The target was the DUF4253 domain-containing protein from Asanoa hainanensis.

Target sequence: MWISDAPATPGSWAAARADHHRSGLWPLLLDSLDRDGQRPWESGELGQPETSAPDDYDAETVLAHLFAVGAPDKGWPGLAPAGALIADPDDEADRAADALLHRQPWLRIGFVPAPRGSDTLAACGWHGPANHTNNTAQLCAVLCSWESRFGARAIGLGFDTLTLSIAAPPRTIEEALVISAEHLAFCPDNIYQGPGAIGPYAKQVLEARVWNFWWD

Starting minibinder sequence: KKRRKKKKTEKEKEEDEKKYSKLPPLGKKLWDAIDTDDKKEIKKVIKELLKQGGDRREVFLFYLLLLDD

A model of the two together, with the target as the first chain:
Amino acid sequence: MWISDAPATPGSWAAARADHHRSGLWPLLLDSLDRDGQRPWESGELGQPETSAPDDYDAETVLAHLFAVGAPDKGWPGLAPAGALIADPDDEADRAADALLHRQPWLRIGFVPAPRGSDTLAACGWHGPANHTNNTAQLCAVLCSWESRFGARAIGLGFDTLTLSIAAPPRTIEEALVISAEHLAFCPDNIYQGPGAIGPYAKQVLEARVWNFWWD
Amino acid sequence: KKRRKKKKTEKEKEEDEKKYSKLPPLGKKLWDAIDTDDKKEIKKVIKELLKQGGDRREVFLFYLLLLDD
């Protein structure tokens, strides 16, 4: 993984993404836990690659298991149907990354050798959800499914945060509810330390072109 | 490290109003029932949506709302 010394320049994320097919490097806007910008990127807190790969996992199987852990009194509703694209996923990612950097001008840019943006978390040894799971490859399998179903792209990564751009967001509240069950499985703190329940959370997901995750 | 629940900004309230205004009548009823935690109305709206012949996976999601809310 290569990391910039200074904050990312405007447009650099989009340029790197457009070059991914040639370079094999996926760009991420990097945030840190500490003010000095070290954690986890330069603190020695990045782990070894998982012994399993994202392709070893079925996304629905992963989500159903994580949902049963996160919501043991509820039934797993199944995978949300694929959404309808409202933009090209790469164009949406470029816009979302530019907007993210505008709001957070301290973000650095990192370059991860990965065949897809969805693989970058496991490929760089990221362990942001360590309190919830020790298997980042399982989470990457879910991200790969979201790329296919919702035009998701990984654009930002912090110590315990993940930012995705979404080119096929839910357009009805019932569609948002199905997706919110997947968010609960993927990141329970988004629900339980946010609005507290899937219903109110679904209102936030409705039409959302950016999905932000935080693990406590 | 801990994240506190944020109050909605004026921009966030404005966005919610735009989302709500676009919803069809049953979607608005479901939104309102979720907002007020009205279990009786949630069940009523779910039954009306089932009559419209939605995806079977959507039916399971409506049952999740009934079990929790």

All structures and binding outcomes here are computational predictions, and none was measured experimentally.

The first round changed binder lysine 2 to arginine and leucine 66 to threonine, giving a better predicted binder. In the N-terminal loop, position 2 traded a faint contact with target Trp214 for one with Gln193. In helix 4, Thr66 grazed target Ile198, whereas leucine had made no consistent contact. The pose also shifted, bringing binder Arg56 against target Glu174, Val59 against target Leu177, and Lys8 near the like-charged target Lys203. Neither mutation could be credited alone, and both entered the template, the best design so far.

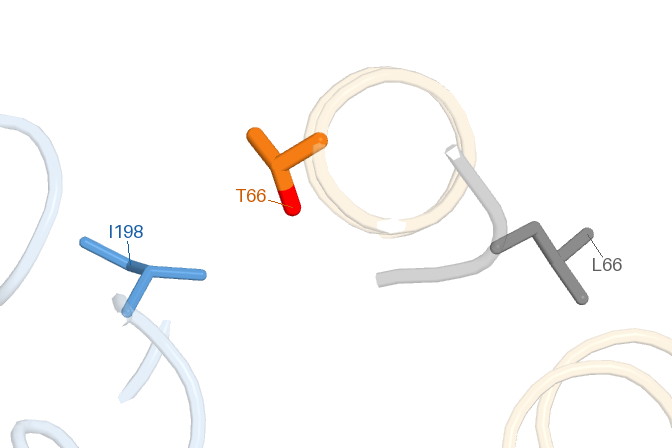
Leucine 66 to threonine near target Ile198, with the old binder overlaid on the new pose, the old side chain gray, the new one orange and target residues blue. Dashes in these pictures mark polar contacts in a single prediction; the text follows the consensus of the predictions, so the two can differ.

Lysine 19 to arginine was predicted to destabilize the complex severely. From helix 1, the lysine had hydrogen-bonded to the backbone of target Lys203 and Leu206 while lying against Leu206 and Glu207. Arginine kept all of this except the bond to Lys203. The charge was unchanged, so lysine's compact amino group may have fitted these backbone oxygens better than a broad guanidinium.

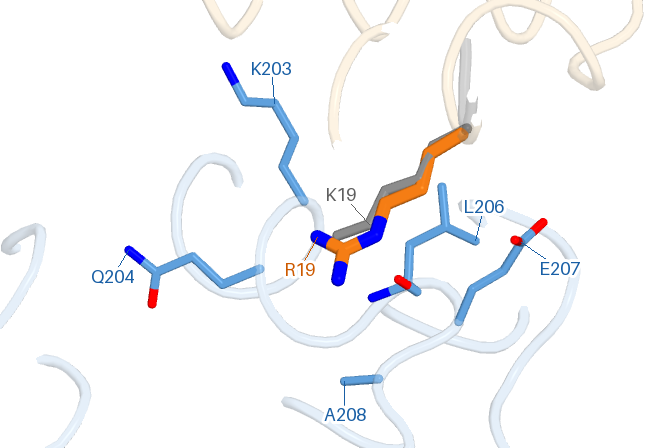
Lysine 19 to arginine beside target Lys203, Gln204, Leu206 and Glu207.

Combining lysine 19 to tryptophan with phenylalanine 62 to methionine had a strongly negative predicted effect. The variant could not be placed reliably on the target, so its contacts were unknown. Tryptophan removed the amino group that had bonded to the target backbone, and methionine removed a helix 4 ring that had touched target Phe67, Lys74, Pro77, Ala181 and Ile198. Either loss could have been responsible.

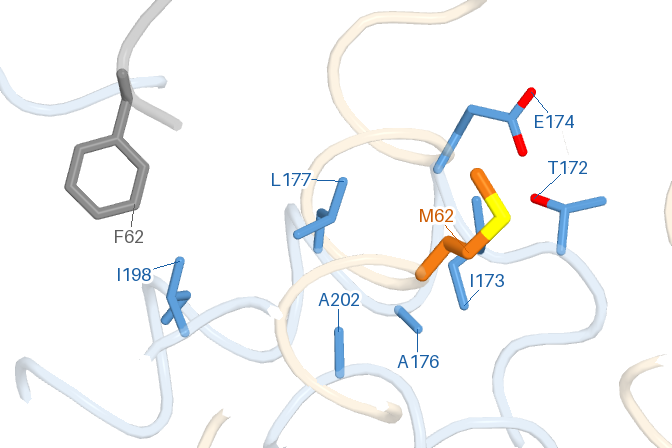
Phenylalanine 62 to methionine, with the variant overlaid on the earlier pose near target Ile173, Leu177 and Ile198.

Lysine 5 to tyrosine was predicted to be neutral, and the template stayed as it was. This loop lysine had rested on target Pro195 and hydrogen-bonded to its backbone, while tyrosine only brushed target Gly194 and Gln204. The bond was apparently dispensable.

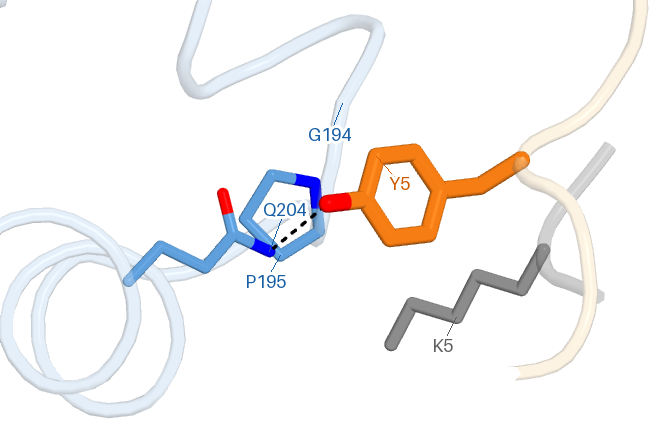
Lysine 5 to tyrosine near target Gly194, Pro195 and Gln204.

Changing aspartate 69 to asparagine produced a poorer predicted binder. The C-terminal aspartate had formed a salt bridge with target Lys74, which the uncharged amide hardly contacted. Binder Phe62 and Leu65 also lost touch with Lys74, suggesting that the charge pair had helped hold that target loop against helix 4.

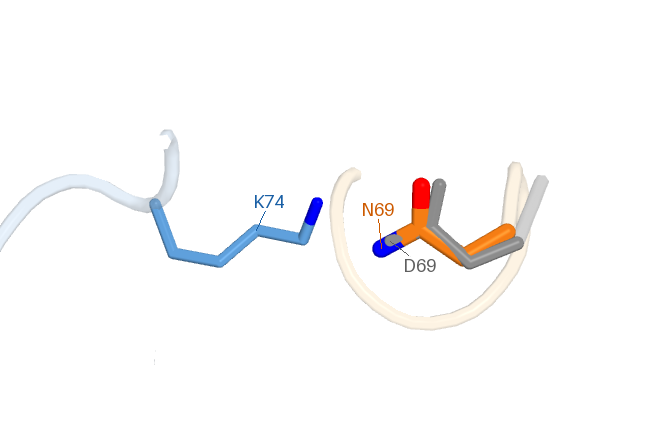
Aspartate 69 to asparagine beside target Lys74.

Phenylalanine 62 to tryptophan was predicted to stabilize the complex and was carried forward. The new ring kept target Pro77, Ala181 and Ile198, gave up Phe67 and Lys74, and added Leu177 and a hydrogen bond to the Gly75 backbone. An indole offers both a broad nonpolar face and an NH donor, which probably suited this hydrophobic patch edged by exposed backbone. Nearby, binder Val59 reached target Glu174, and Thr66 gained contact and a backbone hydrogen bond with target Lys74. The binder lost Arg56's salt bridge to target Glu175, Tyr63's contact with Ile198 and Leu65's with Lys74.

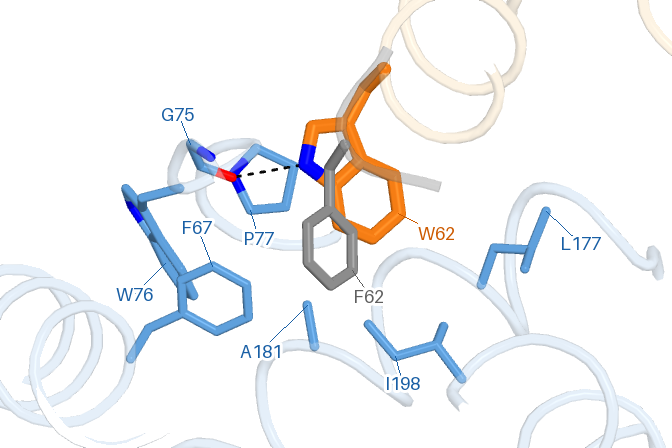
Phenylalanine 62 to tryptophan among target Gly75, Pro77, Leu177, Ala181 and Ile198.

For lysine 1 to phenylalanine, the predicted effect was sharply negative. The N-terminal lysine had only skimmed target Leu33, Asp160 and Trp214, and phenylalanine found no lasting partner. Binder Thr66 also lost its backbone hydrogen bond to target Lys74, but these small changes did not readily explain so large a drop.

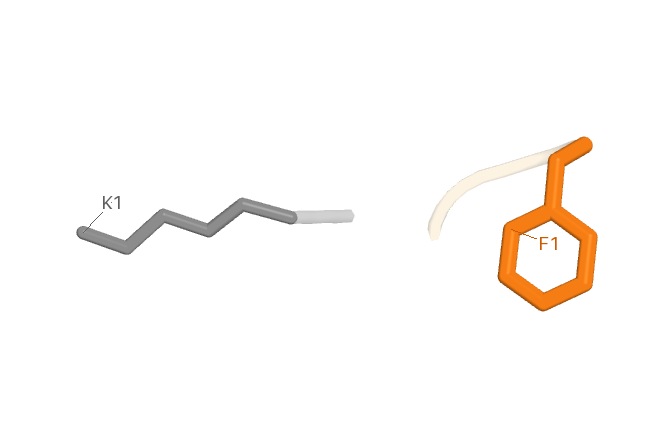
Lysine 1 to phenylalanine, with the old binder overlaid on the new pose and no target residue close enough to draw.

Valine 59 to isoleucine was predicted to be deleterious. In helix 4, valine had nestled against target Glu174, Leu177 and Val178, whereas isoleucine merely grazed Glu174 in a shifted pose. Binder Trp31 gained contact with target Ile173, and Arg57 with Pro81 and Val178. However, binder Arg56 left target Pro81, Phe60 left Glu174, and Trp62 lost its bond to Gly75. The site seemed too tight for an extra carbon.

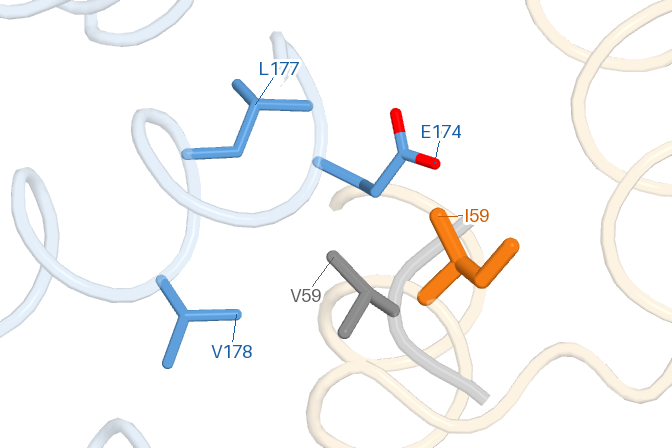
Valine 59 to isoleucine beside target Glu174, Leu177 and Val178.

Lysine 1 to arginine made no appreciable difference to predicted binding and was not kept. Like phenylalanine, arginine lost the faint contacts with target Leu33, Asp160 and Trp214. Positive charge or polarity may therefore have mattered more here than those contacts.

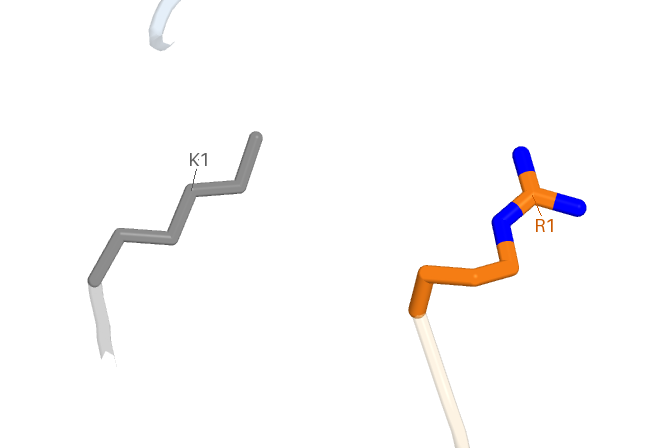
Lysine 1 to arginine, with the old binder overlaid on the new pose and no target residue within drawing range.

With lysine 19 to serine, the design became a poorer predicted binder. The short side chain still touched target Leu206 but lost Glu207 and the hydrogen bonds to the backbone of Lys203, Gln204 and Leu206. Lysine's reach and amino group both appeared useful. Serine nevertheless cost less than arginine had, so lost bonds alone could not account for both results.

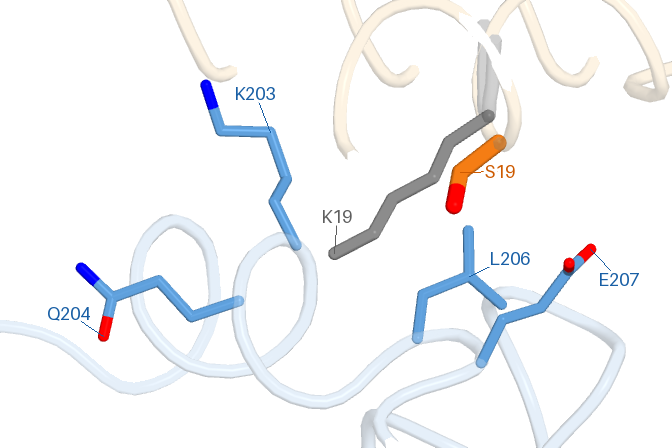
Lysine 19 to serine beside target Lys203, Gln204, Leu206 and Glu207.

Glutamate 58 to aspartate was predicted to be beneficial, and the variant became the template. Neither side chain at this helix 4 position contacted the target consistently, and the only change elsewhere was that binder Arg56 left target Pro81. The contacts did not explain the gain.

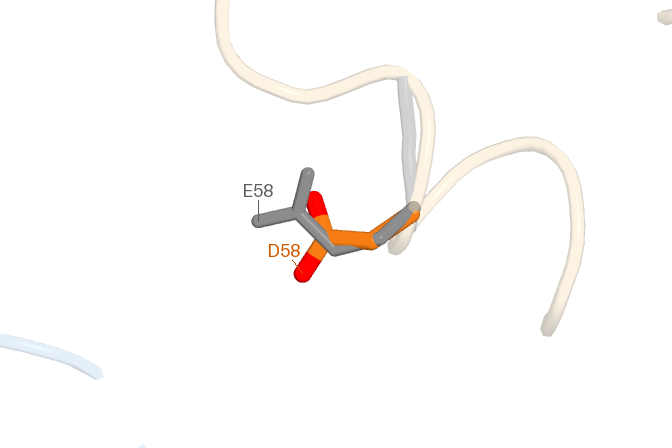
Glutamate 58 to aspartate, with no target residue near enough to show.

Together, lysine 5 to serine and arginine 56 to glutamine were predicted to destabilize the complex. Serine lost a faint contact with target Gly194, and binder Phe60 came away from target Leu177. In the loop before helix 4, Gln56 still lay against target Glu174 but lacked arginine's complementary charge. That was a plausible cause, though the mutations were not tested separately.

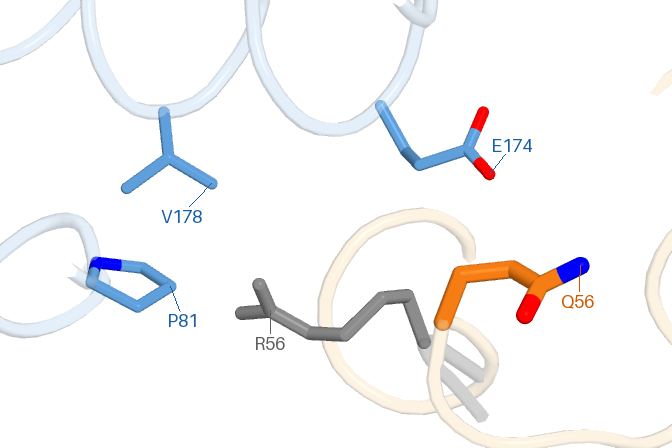
Arginine 56 to glutamine near target Pro81, Glu174 and Val178.

Arginine 2 to tryptophan, paired with leucine 23 to serine, gave a far poorer predicted binder. No dependable pose emerged. Arg2 had only brushed target Trp214, while Leu23, in the loop after helix 1, had made hydrophobic contact with target Ile173. Losing that contact may have hurt, but the bulky tryptophan could not be ruled out.

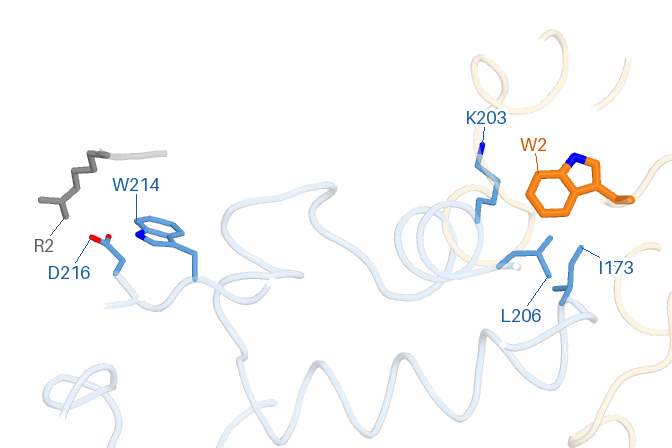
Arginine 2 to tryptophan, with the variant overlaid on the earlier pose near target Ile173, Lys203, Leu206, Trp214 and Asp216.

The predicted effect of arginine 3 to glutamine was negligible, leaving the template unchanged. This loop arginine had lain against target Trp214, and glutamine made no persistent contact. Although arginine often pairs well with aromatic rings, this pairing seemed to add little.

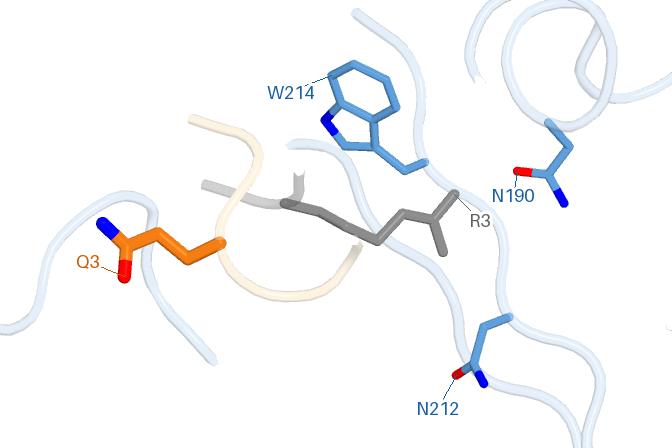
Arginine 3 to glutamine near target Asn190, Asn212 and Trp214.

Lysine 1 to arginine, tried on the current template, was again predicted to be neutral and was set aside. Here the lysine had no regular partner, while arginine formed a salt bridge with target Asp160 and a hydrogen bond to the Ser32 backbone. Such bonds from a probably mobile chain end may be worth little.

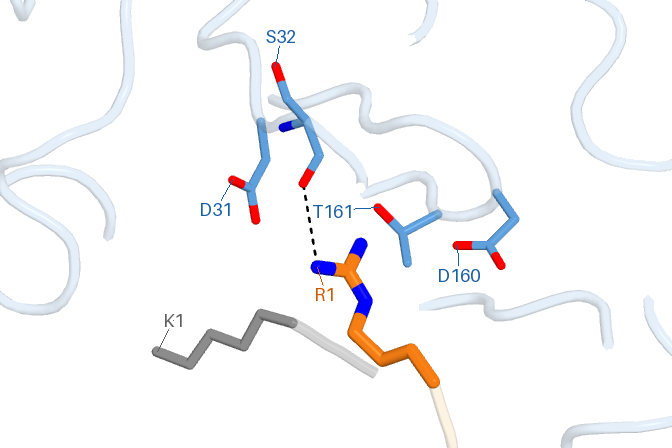
Lysine 1 to arginine near target Ser32 and Asp160, with the old binder overlaid on the new pose.

Aspartate 35 to glutamate and tyrosine 63 to threonine were jointly predicted to be highly deleterious. In helix 2, Glu35 preserved the salt bridge to target Lys203, but in helix 4, Thr63 lost the ring's contacts with target Leu177 and Gly199. The binder moved, with its Trp31 meeting target Leu206, Phe60 meeting Pro77 and Leu64 meeting Ile198. Its Leu23 left target Ile173, Arg56 left Glu174, and Lys8 drew away from Lys203. The missing ring was the likelier cause, although neither mutation was isolated.

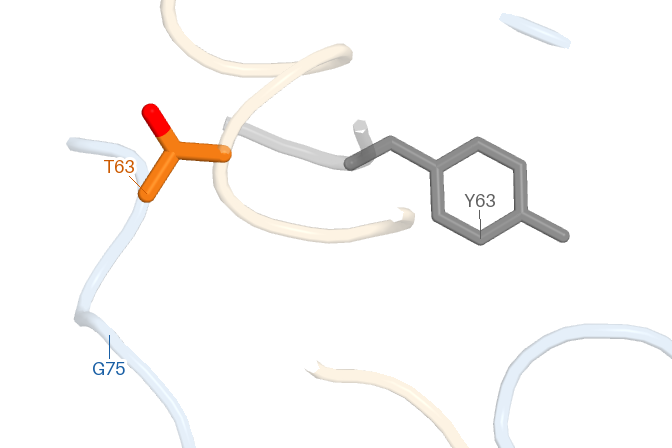
Tyrosine 63 to threonine near target Gly75, with the old binder overlaid on the new pose.

Arginine 3 to leucine left predicted binding about the same and was not adopted. Leucine, like glutamine, gave up the contact with target Trp214, further suggesting that it was optional.

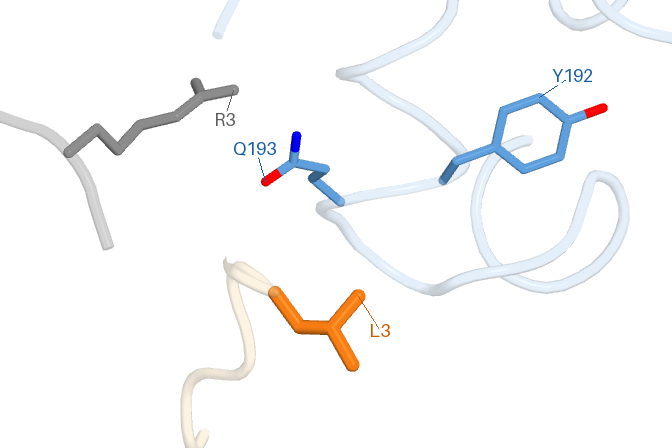
Arginine 3 to leucine near target Tyr192 and Gln193, with the old binder overlaid on the new pose.

Arginine 2 to glutamate was predicted to be neutral, so the template was retained. Only a glancing contact with target Trp214 disappeared. Tolerance of a charge reversal suggested that this template did not depend on Arg2.

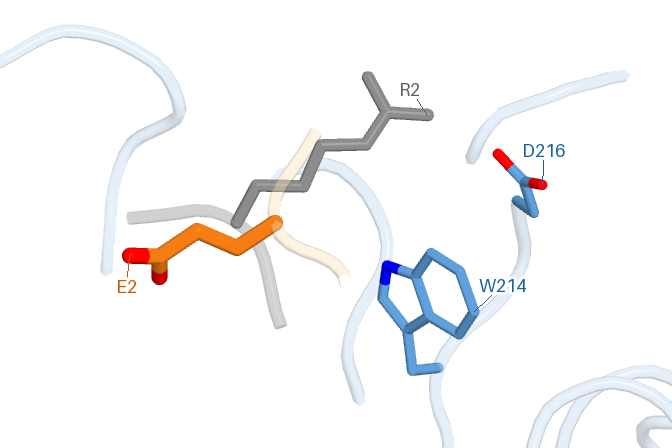
Arginine 2 to glutamate near target Trp214 and Asp216.

The best design carried lysine 2 to arginine, glutamate 58 to aspartate, phenylalanine 62 to tryptophan and leucine 66 to threonine. It was a far better predicted binder than the starting design, with a confidently modelled interface.

Final sequence: KRRRKKKKTEKEKEEDEKKYSKLPPLGKKLWDAIDTDDKKEIKKVIKELLKQGGDRRDVFLWYLLTLDD

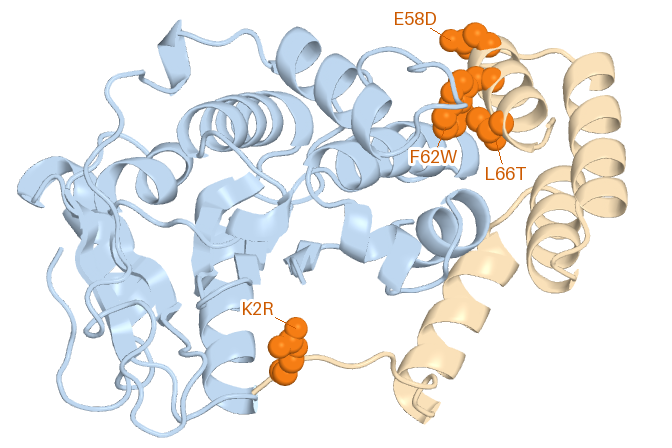
The final complex, with the target pale blue, the binder pale orange and side chains that differ from the start as orange spheres.

The predictions favored a binder whose helix 4 covered the nonpolar surface around target Leu177 and Ile198. Tryptophan suited binder position 62, where it also bonded to the target Gly75 backbone, and a compact valine suited 59, with aromatic Phe60 and Tyr63 alongside. They also favored lysine at 19 for the backbone of target Lys203, Gln204 and Leu206, aspartate over asparagine at 69 and, for unclear reasons, aspartate over glutamate at 58.

Other contacts were present but not tested singly. Binder Leu23 and Leu30 covered target Ile173, Trp31 and Ile34 lay against target Lys203, and Thr66 touched target Lys74. Binder Lys22, Asp35 and Arg56 faced the opposite charges of target Glu207, Lys203 and Glu174, respectively.

The predictions argued against replacing binder Lys19, enlarging Val59 or putting phenylalanine at position 1, and more tentatively against shrinking Leu23 or Tyr63 or removing the charge of Arg56. Other single mutations in the N-terminal loop brought no predicted gain, even when they added polar bonds.